User: The target is a putative restriction endonuclease domain-containing protein from Verrucomicrobiota.

Target sequence: MPATQAPPLTRHDYALIPVGSPNYQLIEGDFVMAPSPSSFHQDIAGNLYLLLRNYLHSNPDGKAFMAPIDVYLSDLNVYQPDVLFIRKENRSIIKKHGIEGAPDLVIEVLSKTSAKYDLGPKRAIYTRTGVEELWIVDPDRRILALYRLATDSETPAATYKAADTFSSTLLPGLTISLKEVFAS

Starting minibinder sequence: MYYIQIIMNYDDKTEVFDYEIDKEQLDVAQRIMASLLENGATINKDGFVVVTYDGVEILIDVSDEPFPPVQ

Predicted starting complex, target first:
Amino acid sequence: MPATQAPPLTRHDYALIPVGSPNYQLIEGDFVMAPSPSSFHQDIAGNLYLLLRNYLHSNPDGKAFMAPIDVYLSDLNVYQPDVLFIRKENRSIIKKHGIEGAPDLVIEVLSKTSAKYDLGPKRAIYTRTGVEELWIVDPDRRILALYRLATDSETPAATYKAADTFSSTLLPGLTISLKEVFAS
Amino acid sequence: MYYIQIIMNYDDKTEVFDYEIDKEQLDVAQRIMASLLENGATINKDGFVVVTYDGVEILIDVSDEPFPPVQ
């Protein structure tokens, strides 16, 4: 009889773990733990969140959140994306305990621990569950890769460098400067 | 009553988290520890499951007795 790996952990199991450190996510039934992010990582995430909140103040087209917040994508997938945006037409997924479904935009700021998950199984699950855009921000290279997941989950629709600006149809009228994203 | 201890060893500091847990939480913690071992974690001489992320060593164990203070 072939050896069976431990049974996959579920969102129910995730909910039973005591609140606190370390940071963890449930990825395809495996608990993945991570140390606290760096200050630069948090600068980037905070800058993006501020840009979204400023936009939404004038354009109340949805809601933005930043980690920590649980996003329940399936029985085996509970993530904490760094920043997320949910358009008002999709607001039903916003619950008291977290997000029950796919945000319209997910932003992940890479770390050494997170890169293999953000670029691999998490991207696959974001695609399968209906996340429209995924922005992958690389602090070391100072680039932002924008995926339109329904169109092409494997190849970014665009990659922006530290001197670039860009916009997204999800956030009409918002122009994002990578110089501001990477400001510390 | 059961107990879980999580120790995070950074280059320049150690963080220790001690929680009282019930039987259901113990069962989940043991499943997490088993899953970590299936995926390359080790067990140290004191019985902790040890995993390393980004150079930070994370130790996890459960017990039916409170853990002694971390030295």

All structures and binding changes here are computed predictions, not measurements.

In the first trial, binder Glu24, which hydrogen-bonds to target His12 and rests against Leu16, becomes methionine. What would you expect Glu24Met to do to the strength of binding, if anything?

Expert: Probably nothing; it is predicted to bind about as well. Met24 still touches target Leu16, but the hydrogen bond goes, as does the contact between binder Phe17 and target Ser21. Neither seems to contribute much. The starting design remains the parent, the running best on which each replacement is made.

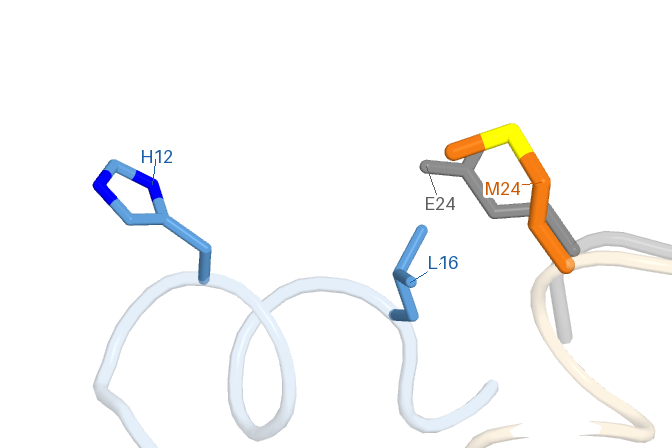
Glu24Met is shown with the old side chain in gray, the new one in orange, and target His12 and Leu16 in blue. Dashes in these pictures mark polar contacts in a single prediction; the text counts only contacts that most of the models share.

User: Ile32, on the binder's helix, sits against target Leu9, Ile17 and Phe31. Is predicted binding worse or better with Ile32His?

Expert: Better in the model, so this becomes the parent. His32 keeps target Phe31 and trades Leu9 and Ile17 for Tyr24 and Met33. Elsewhere, binder Val28 reaches target Phe31, and binder Tyr10 and Ser35 hydrogen-bond to the target's Ser36 backbone and Asp30, respectively, while binder Tyr53 and Asp54 lose some contacts. A flat ring may suit these aromatic neighbors, though the gain could also come from the wider rearrangement.

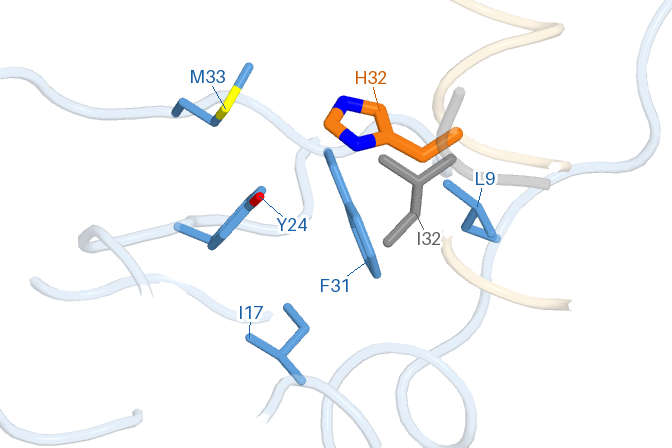
Ile32His is shown with target Leu9, Ile17, Tyr24, Phe31 and Met33.

User: One helical turn earlier, binder Val28 touches target Asp13, Leu16 and Phe31. Is the modelled effect of Val28Lys on affinity positive, negative, or null?

Expert: Strongly negative in the prediction, so the parent stays. The variant cannot be placed reliably on the target, leaving its contacts unknown. Despite the nearby target Asp13, a long, charged lysine probably fits poorly against nonpolar Leu16 and Phe31.

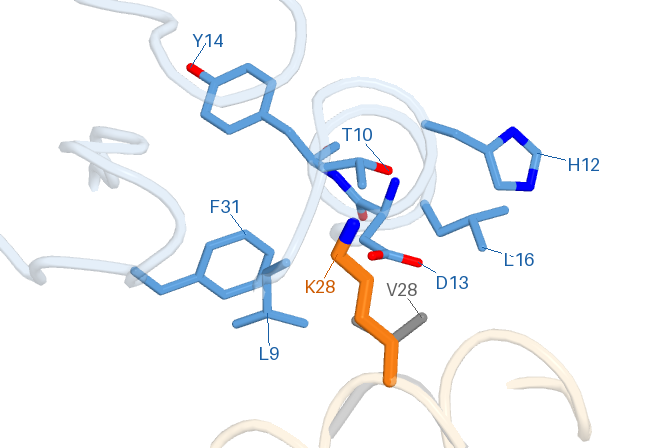
Val28Lys is overlaid on the parent's pose, with target residues including Asp13, Leu16 and Phe31.

User: Val28Glu puts the opposite charge where valine meets those same target residues. Keep or toss, going by predicted binding?

Expert: Toss; computed binding is far worse, again without a trustworthy bound structure. Glutamate might be repelled by target Asp13, but since both charges fare badly, the likelier shared problem is forcing a larger, charged group into a snug, mostly hydrophobic site.

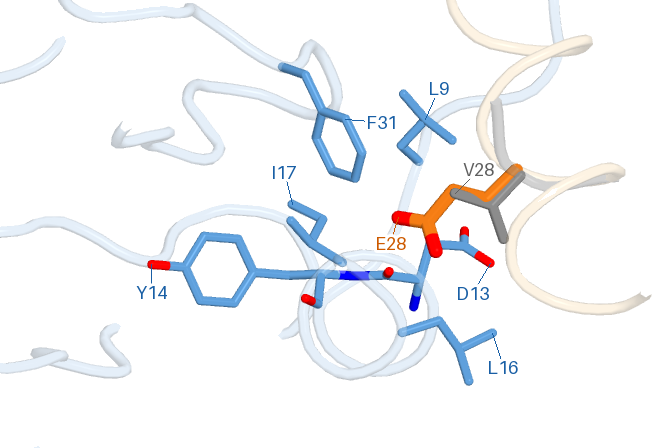
Val28Glu is overlaid on the parent's pose, with target residues including Leu9, Asp13, Leu16 and Phe31.

User: What would you expect from Val28Leu, which changes the same binder valine to another hydrophobic residue?

Expert: Probably weaker binding, though the predicted loss is smaller than with either charge. Leu28 still meets target Asp13, Leu16 and Phe31, but binder Gln25 no longer packs against target Leu16, and binder Arg31 loses its hydrogen bond to the backbone of target Pro8. The extra bulk may nudge the helix out of place. The parent keeps Val28.

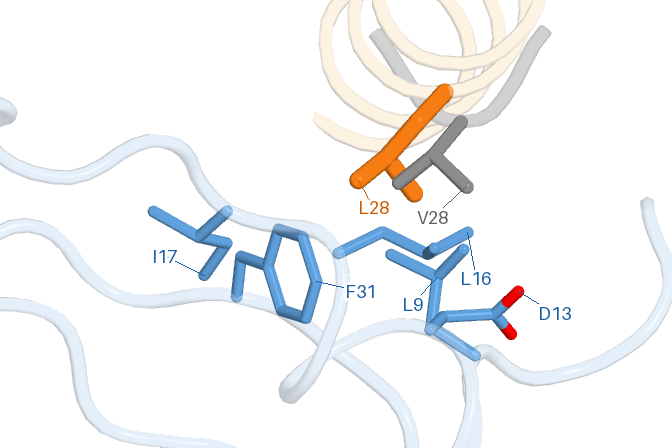
Val28Leu is shown with target Leu9, Asp13, Leu16, Ile17 and Phe31.

User: Besides that bond to the target's Pro8 backbone, Arg31 on the binder's helix lies against target Leu9 and forms a salt bridge with Asp13. Is modelled binding worse or better with Arg31Gln?

Expert: Far worse, by prediction, so Arg31 stays. No dependable arrangement of the complex emerges. Glutamine is shorter and neutral, so it cannot form the salt bridge and may not reach the target backbone, which suggests that arginine anchors the helix.

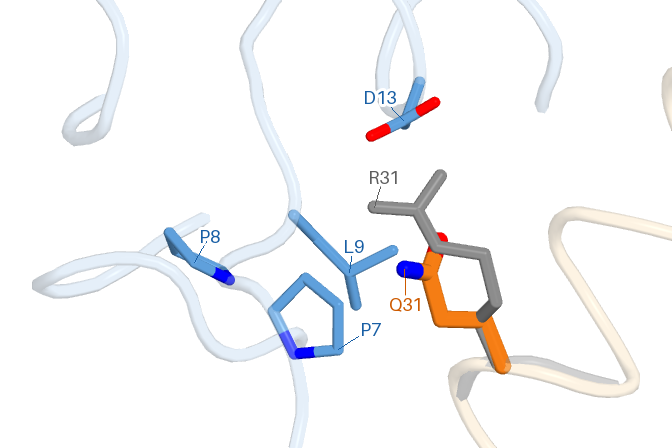
Arg31Gln is overlaid on the parent's pose beside target Pro7, Pro8, Leu9 and Asp13.

User: Glu15, on the binder's second strand, hydrogen-bonds to target Ser36. Is the expected effect of Glu15Leu on affinity positive, negative, or null?

Expert: Negative, with a large predicted loss, and the parent is unchanged. The binder's placement becomes too uncertain to read contacts from. Leucine's side chain cannot hydrogen-bond to the serine, but that contact alone hardly explains so large a drop.

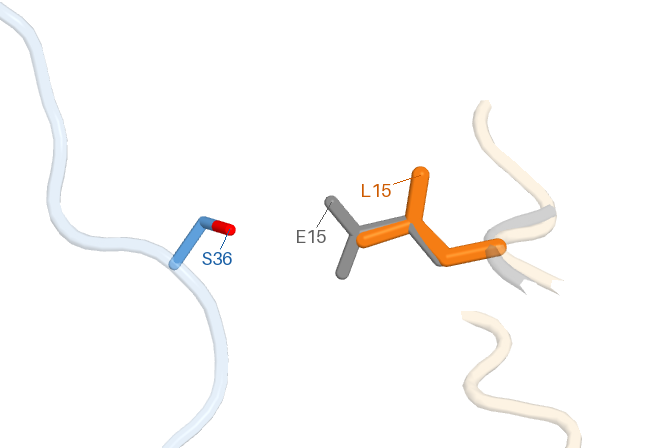
Glu15Leu is overlaid on the parent's pose beside target Ser36.

User: Back on the helix, binder Ser35 hydrogen-bonds to target Asp30. Ser35Arg: keep or toss, on computed binding?

Expert: Keep; predicted binding improves greatly, and the parent now carries His32 and Arg35. The arginine forms a salt bridge with target Asp30, hydrogen-bonds to the target backbone at Ala6 and Gly29, and lies along Pro8 and Leu9. Binder His32 exchanges target Met33 for Leu9, while binder Ile60 picks up Met33. Arginine's charge and reach probably let it tie together separate target segments that serine is too short to span.

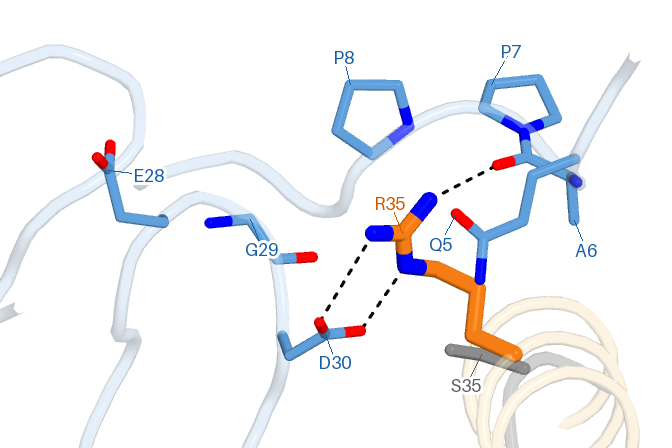
Ser35Arg is shown with target residues including Ala6, Pro8, Gly29 and Asp30.

User: In this parent, binder Glu24 still bonds to target His12 and touches Leu16. What would you expect Glu24Ser to do to binding, if anything?

Expert: Probably nothing; the prediction is about level, so the parent stands. Ser24 loses the bond and only grazes target Leu16. Binder Asp54 gains hydrogen bonds to target Ser111 and the backbone of Lys112 and Thr113, while binder Ile6 and His32 lose touch with target Met33 and Leu9, respectively. These shifts may offset each other, but as with methionine, the bond to target His12 looks dispensable.

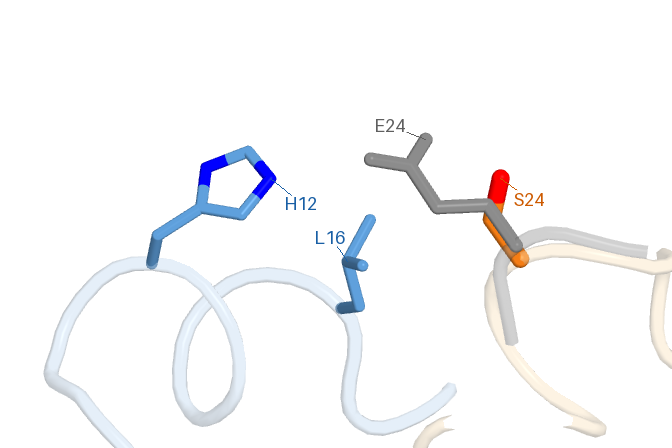
Glu24Ser is shown with target His12 and Leu16.

User: Asp54, in a binder loop, rests against target Lys112 in the parent. Is predicted binding worse or better with Asp54Trp?

Expert: Neither; it is essentially unchanged in the model, and Asp54 stays. Trp54 touches the same lysine and finds no new partner. That such different side chains fare alike suggests an exposed position at the rim of the interface.

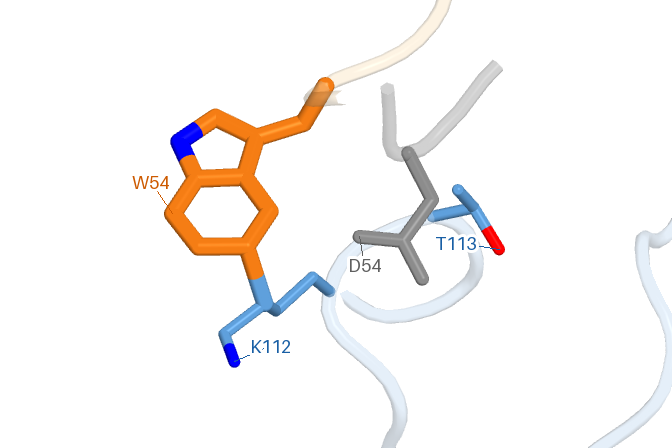
Asp54Trp is shown with target Lys112 and Thr113.

User: Glu24Asp shortens the binder side chain that meets target His12 and Leu16 while preserving its charge. Is the computed effect on affinity positive, negative, or null?

Expert: Null, or nearly so, in the prediction, and the parent is retained. Asp24 makes no bond to target His12 and just brushes Leu16, and binder Tyr19 loses its hydrogen bond to the backbone of target Ser21. With methionine, serine and aspartate all tolerated, neither length nor charge seems important at binder position 24.

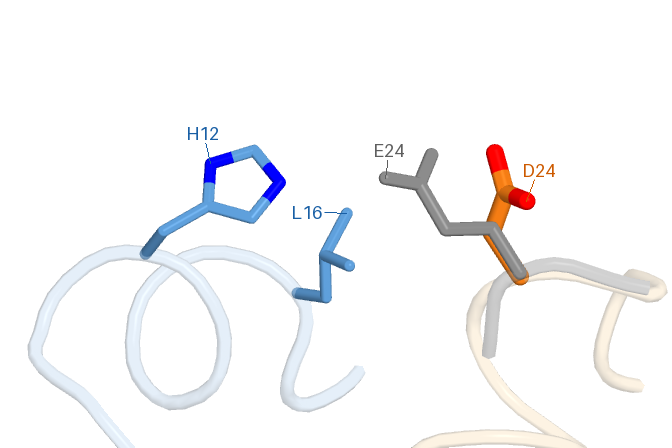
Glu24Asp is shown with target His12 and Leu16.

User: Val56, on the binder's fifth strand, sits against target Pro35. Val56Ile: keep or toss, as far as modelled binding goes?

Expert: Either; predicted binding is about the same, so the parent keeps valine. Ile56 makes only glancing contact with target Pro35 and Thr113, so its added carbon apparently supplies no useful packing.

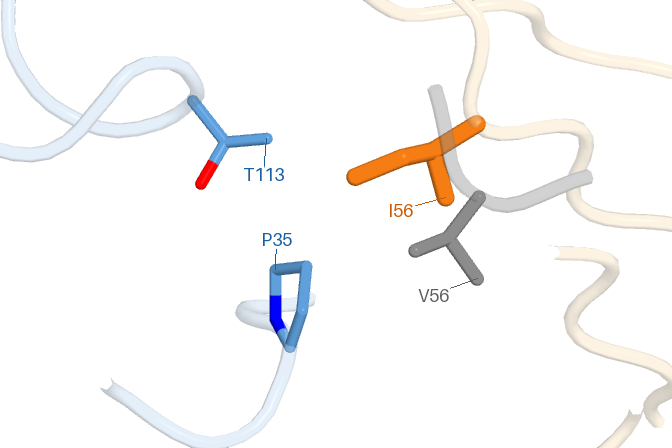
Val56Ile is shown with target Pro35 and Thr113.

User: What would you expect from Val56Trp, which puts a much larger side chain where that valine meets target Pro35?

Expert: Probably no change in binding, according to the model, and the parent again stays. Trp56 lies against target Pro35 and Thr113. There seems to be room for bulk here but little reward for filling it, in contrast to binder position 28.

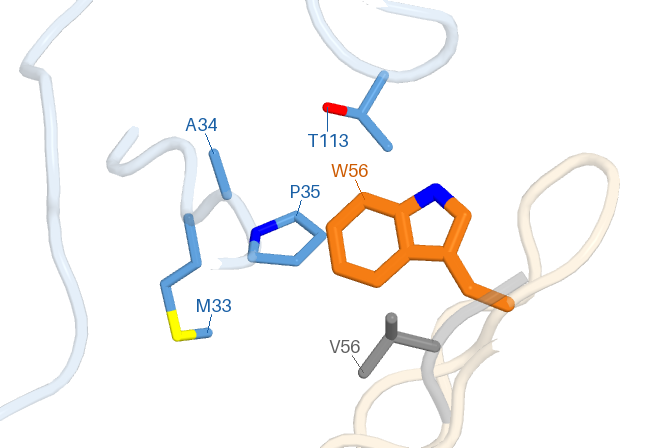
Val56Trp is shown with target Met33, Ala34, Pro35 and Thr113.

User: Binder Arg35 pairs with target Asp30, bonds to the backbone of Ala6 and Gly29, and lines Pro8 and Leu9. Is expected binding worse or better with Arg35Met?

Expert: Much worse in the prediction, so Arg35 remains. Met35 touches target Leu9 and Asp30, but the salt bridge and backbone bonds vanish. Binder His32 shifts from target Leu9 to Met33, binder Tyr19 loses its bond to target Ser21, and binder Glu15 regains one to target Ser36. Since both serine and methionine fall far short, the site appears to need length combined with a charged, hydrogen-bonding tip.

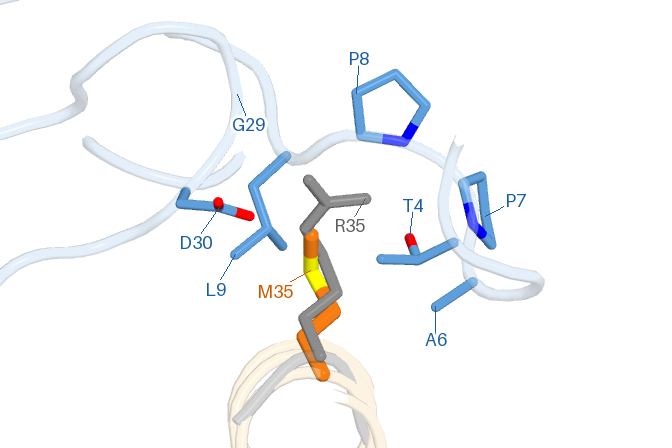
Arg35Met is shown with target residues including Ala6, Pro8, Leu9, Gly29 and Asp30.

User: Tyr19, on the binder's second strand, covers target Pro18, Gly20 and Ser21 and hydrogen-bonds to the backbone of Gly20 and Ser21. Is the predicted effect of Tyr19Leu on affinity positive, negative, or null?

Expert: Positive; computed binding improves, and the replacement is carried forward. Leu19 covers the same target loop residues without the hydrogen bonds. Binder Ile21 now reaches target Pro18, and binder Glu24 lets go of target His12. The smaller leucine may let the strand settle more closely against the loop, outweighing bonds that water could also supply.

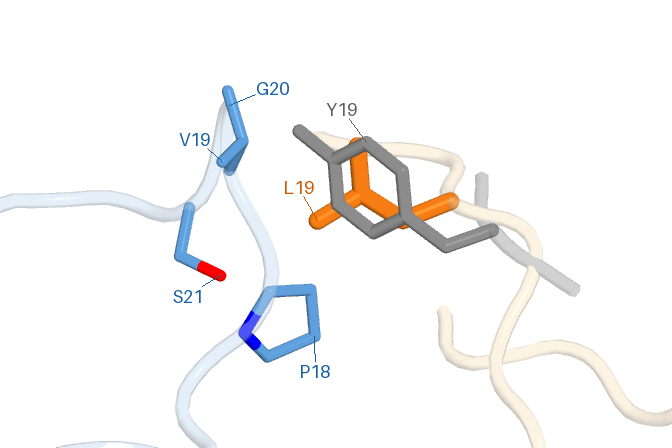
Tyr19Leu is shown with target Pro18, Val19, Gly20 and Ser21.

User: Which design ranks highest overall?

Expert: The Tyr19Leu/Ile32His/Ser35Arg variant, which is predicted to bind far better than the start and has a confidently modelled interface.

Its sequence: MYYIQIIMNYDDKTEVFDLEIDKEQLDVAQRHMARLLENGATINKDGFVVVTYDGVEILIDVSDEPFPPVQ

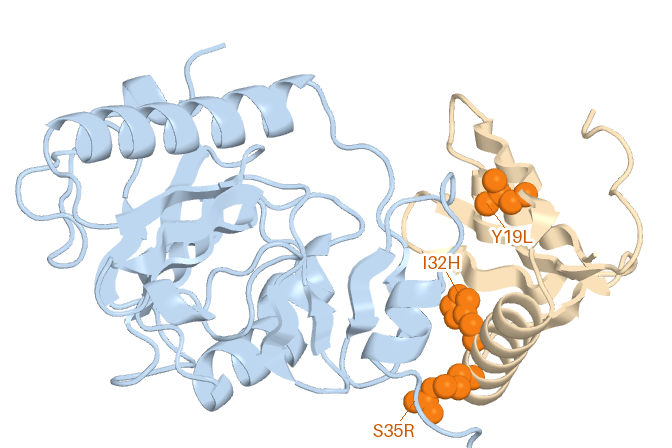
The final complex is shown with the target in pale blue, the binder in pale orange, and side chains that differ from the start as orange spheres.

User: What does this target want from a binder?

Expert: The predictions favor a binder helix with arginines at positions 31 and 35, pairing with target Asp13 and Asp30 and lying along the target's N-terminal loop. On the same helical face, they favor a small hydrophobic valine at 28 and histidine over isoleucine at 32, both against target Phe31. On the binder's second strand, leucine is preferred to tyrosine at 19, facing the target loop from Pro18 to Ser21. Binder Ile6, Met8, Ile58 and Ile60 add nonpolar packing across target Pro22, Met33 and Pro35, though no trial tests them.

Binder positions 24, 54 and 56 tolerate the replacements tried, with no predicted gain. The model disfavors charge or extra bulk at 28, neutral substitutes for either arginine, and leucine in place of binder Glu15, although that glutamate makes no contact in the final predicted interface.